# Mutations in a nanobody against the archaeal UPF0235 protein LFW1441_00406

Target, the archaeal UPF0235 protein LFW1441_00406: MRFVVRVTPNAKETAFFMRDGVFCCRLKAKPLEGKANRELEETLSEALGKKVKIVRGAKSREKTCETDANEDDLKKIFDAGVAEPGQKGQ

Starting binder, a nanobody (VHH): QVKLQQSGGGLVQPGGSLRLSCAASESLSNFLVLGWYRQAPGNQRELVATIFAGGLTNYADSVKGRFTISRDNAKNTVYLQMNNLEPGDTAVYYCNLDARSTGSGSNSYWGQGTQVTVSS

Folding the sequences together gives this model.
């Protein structure tokens, strides 16, 4: 399946979460020479246990990814992933 | 029905180490999110550590650098290595495994709990 993720590079900590129905990911890598793209693919693959590849928007903060994982598991890792710092009771 | 069997708890002095085990009755590849929680008397259950299906790990701030979650897929077992234990780590520890979705939902399974007591 294909899904869109909004990426924030150069973060202090890796995080992935849902915000306003959008898949969001914070990455430690700087936005240089594909480093953030490689970290995104590796991080999501390590969460899902299925290969994740960027197929569109490699130079954009909004990237289209593809995976063999199903949508329910994708939502589960973003719901159960590393929470945003300071998120409470949500 | 998935069964989770915990072991490895006990009484230890401050600065000591323990390793908790959680053996599943089926392949760990059936699970998406594998974790350890703890609950002290009078407190809510709190997340300690998570390992995701592909190997990604996450830790509570209070245990970072001291605890390590790992797994052995051949033995269908998840581990929590606890080093430099402190009295504040005293709790009942539970393993929790969330199954991959099958299209009709997925199940969450809990171990029976293991007491860890850190006292001089």
């Amino acid at each position: 399946m294909r899904f869109v993720v909004r990426v924030t590079p150069n973060a202090k900590e890796t995080a992935f979460f849902m915000r306003d129905g959008v898949f969001c990911c914070r990455l430690k890598a700087k936005p240089l020479e594909g480093k953030a793209n490689r970290e995104l693919e590796e991080t999501l693959s390590e969460a899902l246990g299925k290969k994740v590849k960027i197929v569109r928007g490699a130079k954009s903060r909004e990237k289209t990814c593809e995976t063999d994982a199903n949508e329910d598991d994708l939502k589960k890792i973003f719901d159960a992933g590393v929470a945003e710092p300071g998120q409470k009771g949500q | 029905q998935v069964k989770l069997q915990q072991s490895g708890g006990g009484l230890v002095q401050p600065g000591g180490s323990l390793r908790l085990s959680c053996a599943a009755s089926e392949s760990l590849s059936n699970f998406l999110v594998l974790g350890w929680y703890r609950q002290a008397p009078g407190n809510q259950r709190e997340l300690v550590a998570t390992i995701f299906a592909g190997g990604l790990t996450n830790y509570a701030d209070s245990v970072k650098g001291r605890f390590t979650i790992s797994r052995d897929n051949a033995k269908n077992t998840v581990y929590l290595q606890m080093n430099n234990l402190e009295p504040g780590d005293t709790a009942v520890y539970y393993c929790n495994l969330d199954a991959r979705s099958t299209g009709s939902g997925s199940n969450s399974y809990w171990g029976q709990g293991t007491q860890v007591t850190v006292s001089s």

The starting site is mostly helical. Binder Leu32 in CDR1 rests against target Leu48, Asp73, Lys76 and Ile77. CDR2 covers target Glu46, Ala47 and Ile77, and reaches Phe16 on a strand and Val82 in a loop. CDR3 hydrogen-bonds to target Leu48, Asp72, Asp73 and Lys76.

All structures and binding outcomes here are computed predictions, and none is a measurement. Each mutant is made from, and compared with, the best design so far, called the template. Residues are numbered sequentially along each chain, not by an antibody scheme.

## 1. Asn58Gln/Ser106Asn

Asn58Gln/Ser106Asn seems to help predicted binding, and this mutant becomes the template. In CDR2, Asn58 lies against target Val82, whereas the longer Gln58 meets target Ala15 and hydrogen-bonds to the backbone of target Phe16. In CDR3, Ser106 hydrogen-bonds to target Lys76, but Asn106 finds no lasting partner.

The nanobody also shifts. Binder Val33 settles against target Lys76, Ile77 and Ala80, while binder Gly55 and Leu56 lose their backbone hydrogen bonds to target Glu46. The new packing may outweigh these losses, but neither mutation can be credited alone.

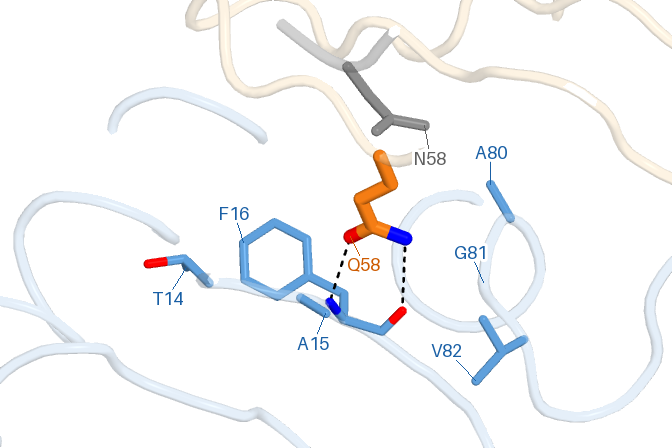
Asn58Gln, with the old side chain in gray, the new one in orange, and target residues including Ala15, Phe16 and Val82 in blue. In every panel, a dashed line is a polar contact in that particular model; the text follows the consensus of the predictions, so the two can differ.

## 2. Arg100Asp

The prediction is that Arg100Asp weakens binding, so the template stays. Arg100 in CDR3 hydrogen-bonds to the backbone of target Leu48. Aspartate gives up that bond and puts a negative charge near target Asp73, which makes repulsion a likely cause.

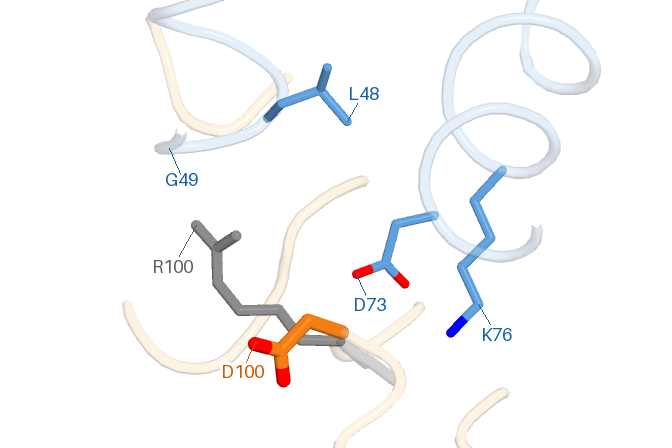
Arg100Asp beside target Leu48, Gly49, Asp73 and Lys76.

## 3. Arg100Pro

When Arg100Pro is modeled, the complex is stabilized, and the mutation joins the template. Proline also gives up the bond to target Leu48, and only grazes target Asp73 and Lys76. That bond is evidently dispensable, which supports charge as the problem with aspartate. No new contact explains the gain, though proline's restricted backbone may hold CDR3 in a suitable shape.

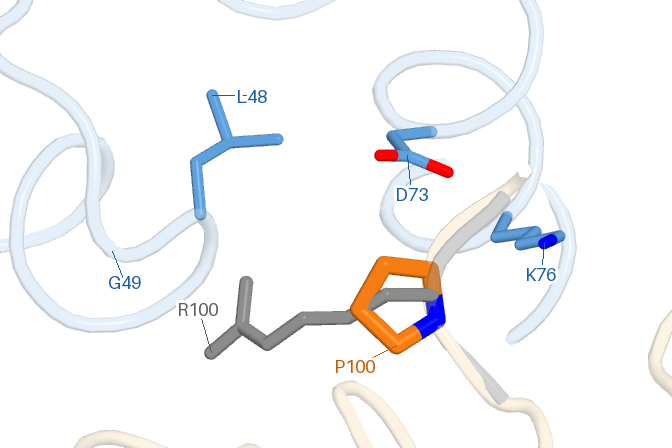
Arg100Pro beside target Leu48, Gly49, Asp73 and Lys76.

## 4. Tyr59Lys

Tyr59Lys probably impairs binding, going by the model, and is not kept. At this CDR2 position, both tyrosine and lysine make only glancing contact with target Val82, so the interface contacts do not explain the loss.

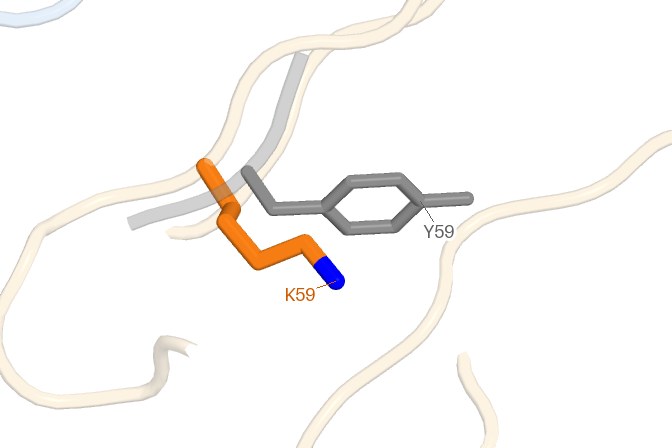
Tyr59Lys, with no target residue near enough to be drawn.

## 5. Leu56Met

The Leu56Met mutant's predicted grip on the target is looser than the template's, so leucine stays. Both side chains lie against target Thr14 and Phe16 from CDR2. With the partners unchanged, the cause is unclear, although the more flexible methionine may cost more to hold in place.

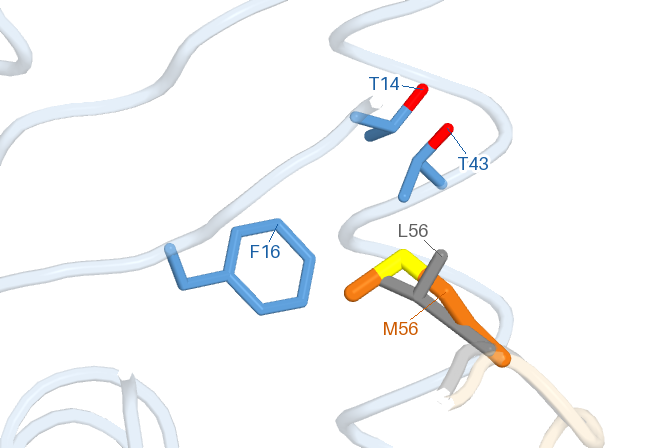
Leu56Met with target Thr14, Phe16 and Thr43.

## 6. Leu32Lys/Ser101Asn

Leu32Lys/Ser101Asn seems to hurt predicted binding badly, and both mutations are dropped. Leu32 in CDR1 fits against target Leu48 and Asp73, and lysine replaces that packing with a hydrogen bond to the Leu48 backbone. Next door, binder Val33 loses target Ile77.

In CDR3, Asn101 keeps serine's backbone hydrogen bond to target Asp73, adds bonds to target Asn70 and Asp72, and rests against the latter. Losing hydrophobic packing in CDR1 may cost more than these polar contacts return, but the two mutations are not separated.

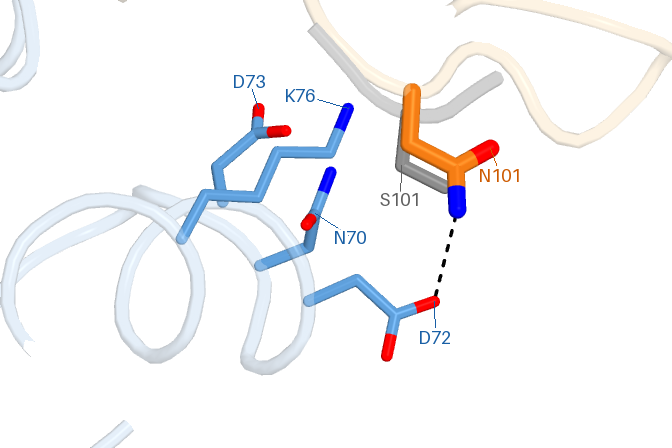
Ser101Asn with target Asn70, Asp72, Asp73 and Lys76.

## 7. Gly54Glu/Ser101Ala

Gly54Glu/Ser101Ala is expected to weaken binding greatly, and the template stands. In the template, Gly54 in CDR2 brushes target Glu46 and Ala47, and the Ser101 backbone bonds to target Asp73. The mutant cannot be placed reliably on the target, so it has no contacts to compare. A glutamate near target Glu46 could be repelled or crowded, though the alanine may also contribute.

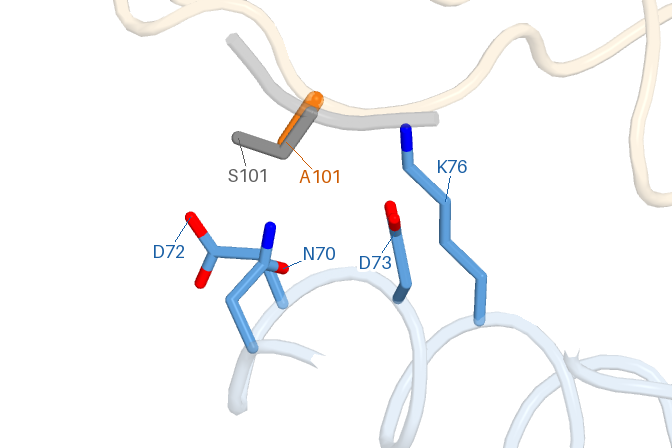
Ser101Ala with target Asn70, Asp72, Asp73 and Lys76.

## 8. Ala53Gly/Gly54Ser

Modeling Ala53Gly/Gly54Ser gives a less stable complex, so neither mutation is kept. Both original CDR2 residues lightly touch target Glu46 and Ala47. Gly53 loses steady contact, while Ser54 presses against target Glu46. Removing a methyl group at one position and adding a side chain at the next may disturb the loop's fit, and either change could be responsible.

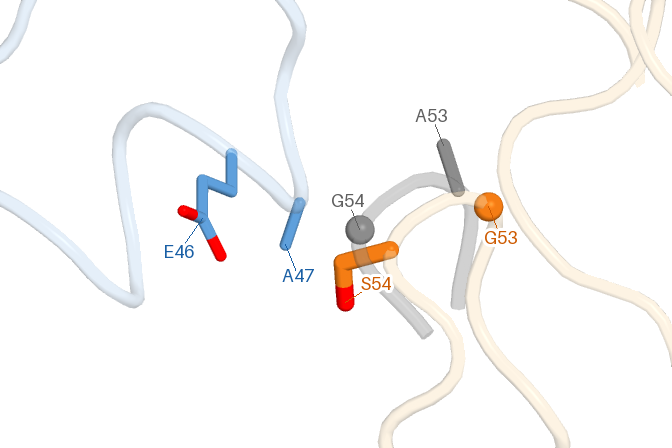
Ala53Gly/Gly54Ser next to target Glu46 and Ala47.

## 9. Phe52Leu

Phe52Leu probably improves binding, as modeled, and enters the template. Phe52 in CDR2 contacts target Phe16, Ile77 and Ala80, while leucine contacts target Phe16, Ala47 and Ile77. Elsewhere, binder Ala53 now packs against target Ala47, binder Gln58 bonds to the backbone of target Ala80, and framework Asp61 rests on target Gly86. A smaller side chain that is still hydrophobic may let its neighbors settle closer to this nonpolar patch.

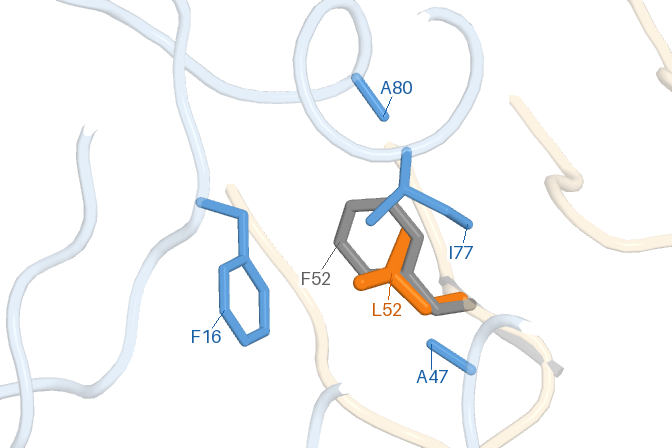
Phe52Leu among target Phe16, Ala47, Ile77 and Ala80.

## 10. Ser101Asp

The Ser101Asp mutant's computed hold on the target is looser than before, so serine stays. The backbone bond from this CDR3 position to target Asp73 persists, and another forms to target Asn70. However, the new carboxylate sits against the like charge of target Asp72, a plausible penalty that echoes Arg100Asp. Binder Asp61 also loses its packing with target Gly86, and a new salt bridge from binder Lys64 to target Glu13 does not compensate.

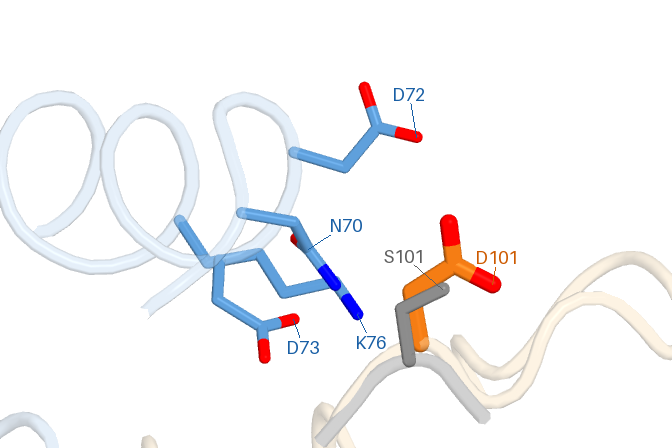
Ser101Asp with target Asn70, Asp72, Asp73 and Lys76.

## 11. Leu56Ile

Leu56Ile seems to matter little for predicted binding, and the template keeps leucine. Isoleucine is the same size and covers the same target residues, Thr14 and Phe16. Binder Gln58 loses its bond to target Ala80 and binder Asp61 lets go of target Gly86, which suggests that these contacts contribute little.

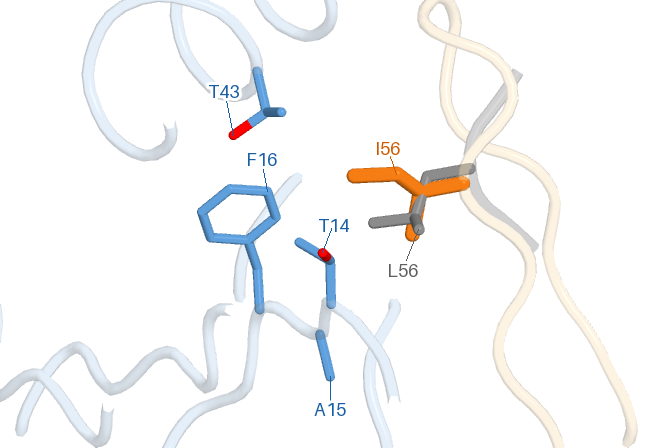
Leu56Ile with target Thr14, Ala15, Phe16 and Thr43.

## 12. Gly54Tyr

The expectation is that Gly54Tyr weakens binding, so glycine stays. Where glycine only skims target Glu46 and Ala47, tyrosine lies across both and reaches target Thr43. Meanwhile, binder Leu52 and Ala53 lose their packing with target Ala47, and binder Gln58 loses its bond to target Ala80. The ring appears to win contacts for itself by propping its CDR2 neighbors away from the surface.

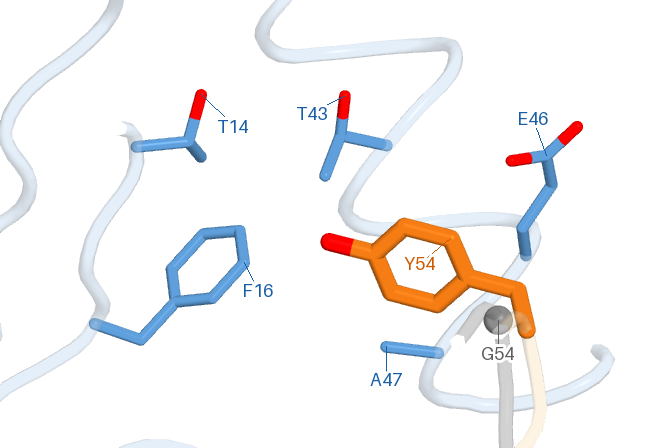
Gly54Tyr near target residues including Thr43, Glu46 and Ala47.

## 13. Gln58Asn

When Gln58Asn is modeled, the complex is essentially unaffected, and the template keeps glutamine. The restored asparagine still bonds to the backbone of target Ala80 and touches target Gly81, but no longer reaches target Ala15 or Phe16. Packing is also lost between binder Leu52 and target Phe16, and between binder Asp61 and target Gly86. Either amide serves in this template, a further reason not to credit mutant 1 to glutamine alone.

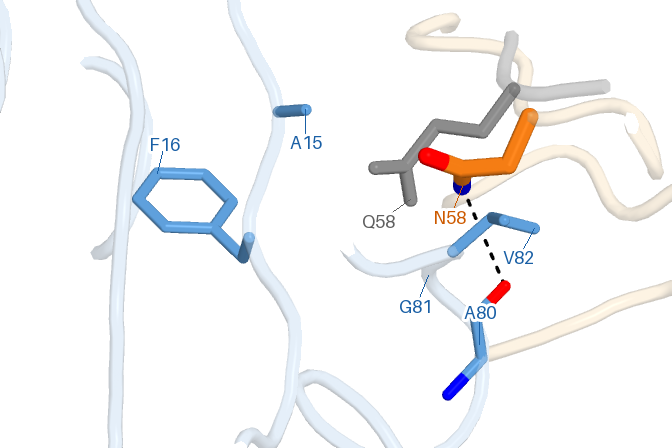
Gln58Asn with target Ala15, Phe16, Ala80, Gly81 and Val82.

## 14. Leu32Trp

Leu32Trp probably impairs binding severely, according to the prediction, and is discarded. Leucine nestles against target Leu48 and Asp73, but with tryptophan no dependable binding arrangement emerges. The indole may be too large for the space. Because this mutation comes alone, it points to position 32 as sensitive, consistent with the Leu32Lys double mutant.

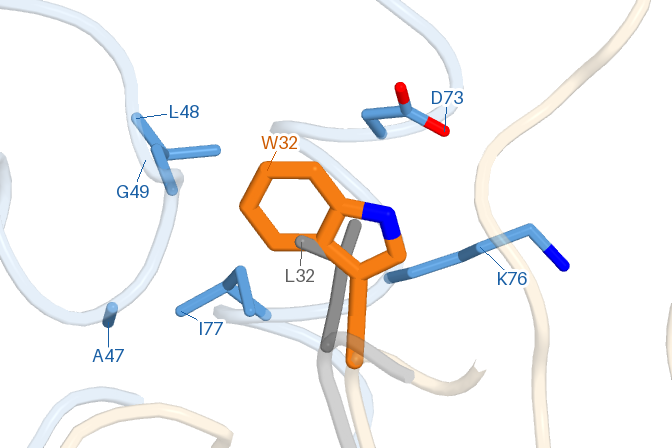
Leu32Trp among target residues including Leu48, Asp73, Lys76 and Ile77.

## 15. Asp98Ile/Asn107Tyr

The Asp98Ile/Asn107Tyr mutant's modeled grip is looser than the template's, and neither CDR3 mutation is kept. Isoleucine lies against target Lys76 as aspartate does, and tyrosine turns asparagine's faint contact with that lysine into packing. However, binder Val33, Leu52 and Gln58 lose contacts with target Lys76, Phe16 and Ala80, respectively. The cause could be the added bulk or the removal of a negative charge beside the lysine.

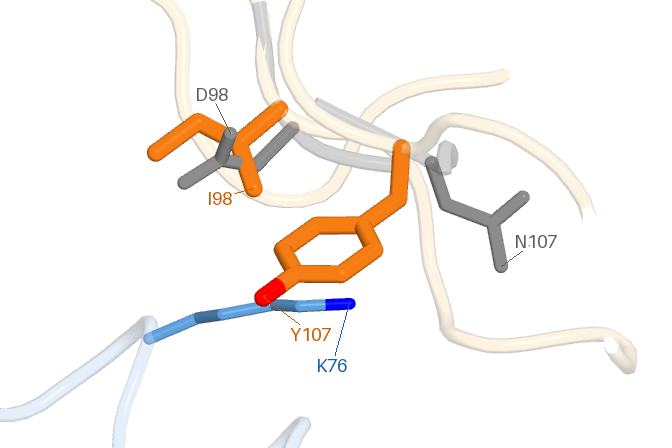
Asp98Ile/Asn107Tyr beside target Lys76.

## 16. Leu56Phe

Leu56Phe seems to hurt predicted binding sharply, so leucine stays. The ring keeps leucine's contacts with target Thr14 and Phe16 and adds target Ala15. Binder Leu52, however, loses target Phe16, and binder Gln58 loses target Ala15 and Ala80. The bulky ring may crowd its neighbors off the strand. Together with the methionine and isoleucine results, this suggests a preference for a branched aliphatic side chain.

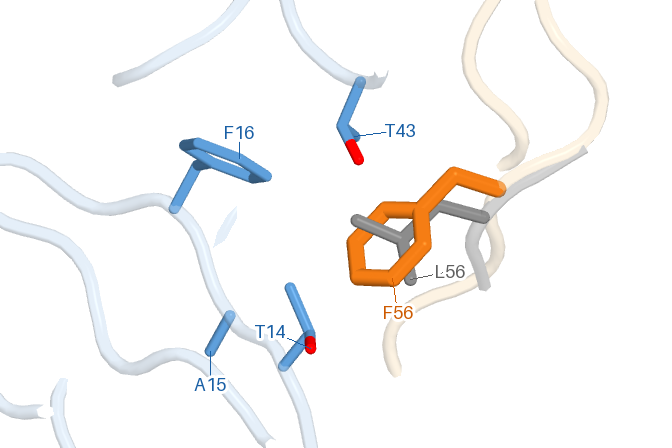
Leu56Phe with target Thr14, Ala15, Phe16 and Thr43.

## 17. Leu52Asp/Ser101Ala

The prediction is that Leu52Asp/Ser101Ala greatly weakens binding, and the template stands. Asp52 keeps target Ala47 but loses leucine's contacts with target Phe16 and Ile77. The contacts that binder Ala53, Gln58 and Asp61 gain in mutant 9 disappear too. Ala101 retains the backbone bond to target Asp73, so a charge in the nonpolar patch is the likelier cause, although neither mutation is tested alone.

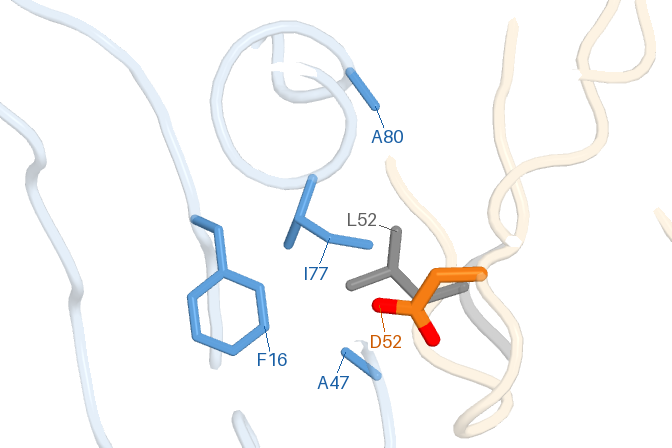
Leu52Asp among target Phe16, Ala47, Ile77 and Ala80.

## The final design

The best design is mutant 9, which carries Phe52Leu/Asn58Gln/Arg100Pro/Ser106Asn. It is predicted to bind far better than the starting nanobody, and its interface is modeled with confidence.

Final sequence: QVKLQQSGGGLVQPGGSLRLSCAASESLSNFLVLGWYRQAPGNQRELVATILAGGLTQYADSVKGRFTISRDNAKNTVYLQMNNLEPGDTAVYYCNLDAPSTGSGNNSYWGQGTQVTVSS

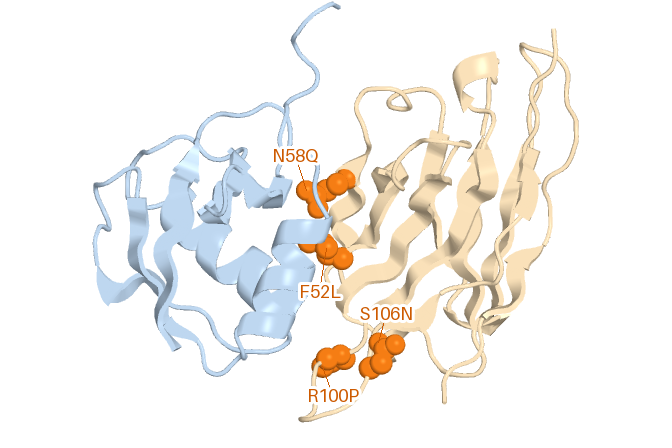
The whole final complex, with the target in pale blue, the binder in pale orange, and side chains that differ from the start as orange spheres.

## What this target wants from a binder

The predictions favor medium-sized aliphatic side chains at the center of the interface. Binder Leu32 covers target Leu48 and Asp73, binder Leu52 fits among target Phe16, Ala47 and Ile77, and leucine or isoleucine at binder position 56 meets target Thr14 and Phe16. Binder Val33, Leu47 and Thr50 add packing around target Ala80.

Around this center, they favor small binder residues, Ala53 and Gly54, beside target Glu46 and Ala47, and either amide at binder position 58. In CDR3 they favor proline at 100, with the backbones of Ala99 and Ser101 bonding to target Lys76 and Asp73, and Asp98 lying against that lysine.

They disfavor aromatic bulk at binder positions 32, 52, 54 and 56, and acidic side chains at 100 and 101, near target Asp72 and Asp73. Charge at binder positions 32, 52 and 54 also looks unfavorable, though that evidence comes only from double mutants. Extra contacts made by one side chain tend not to help predicted binding when its neighbors lose their packing in exchange.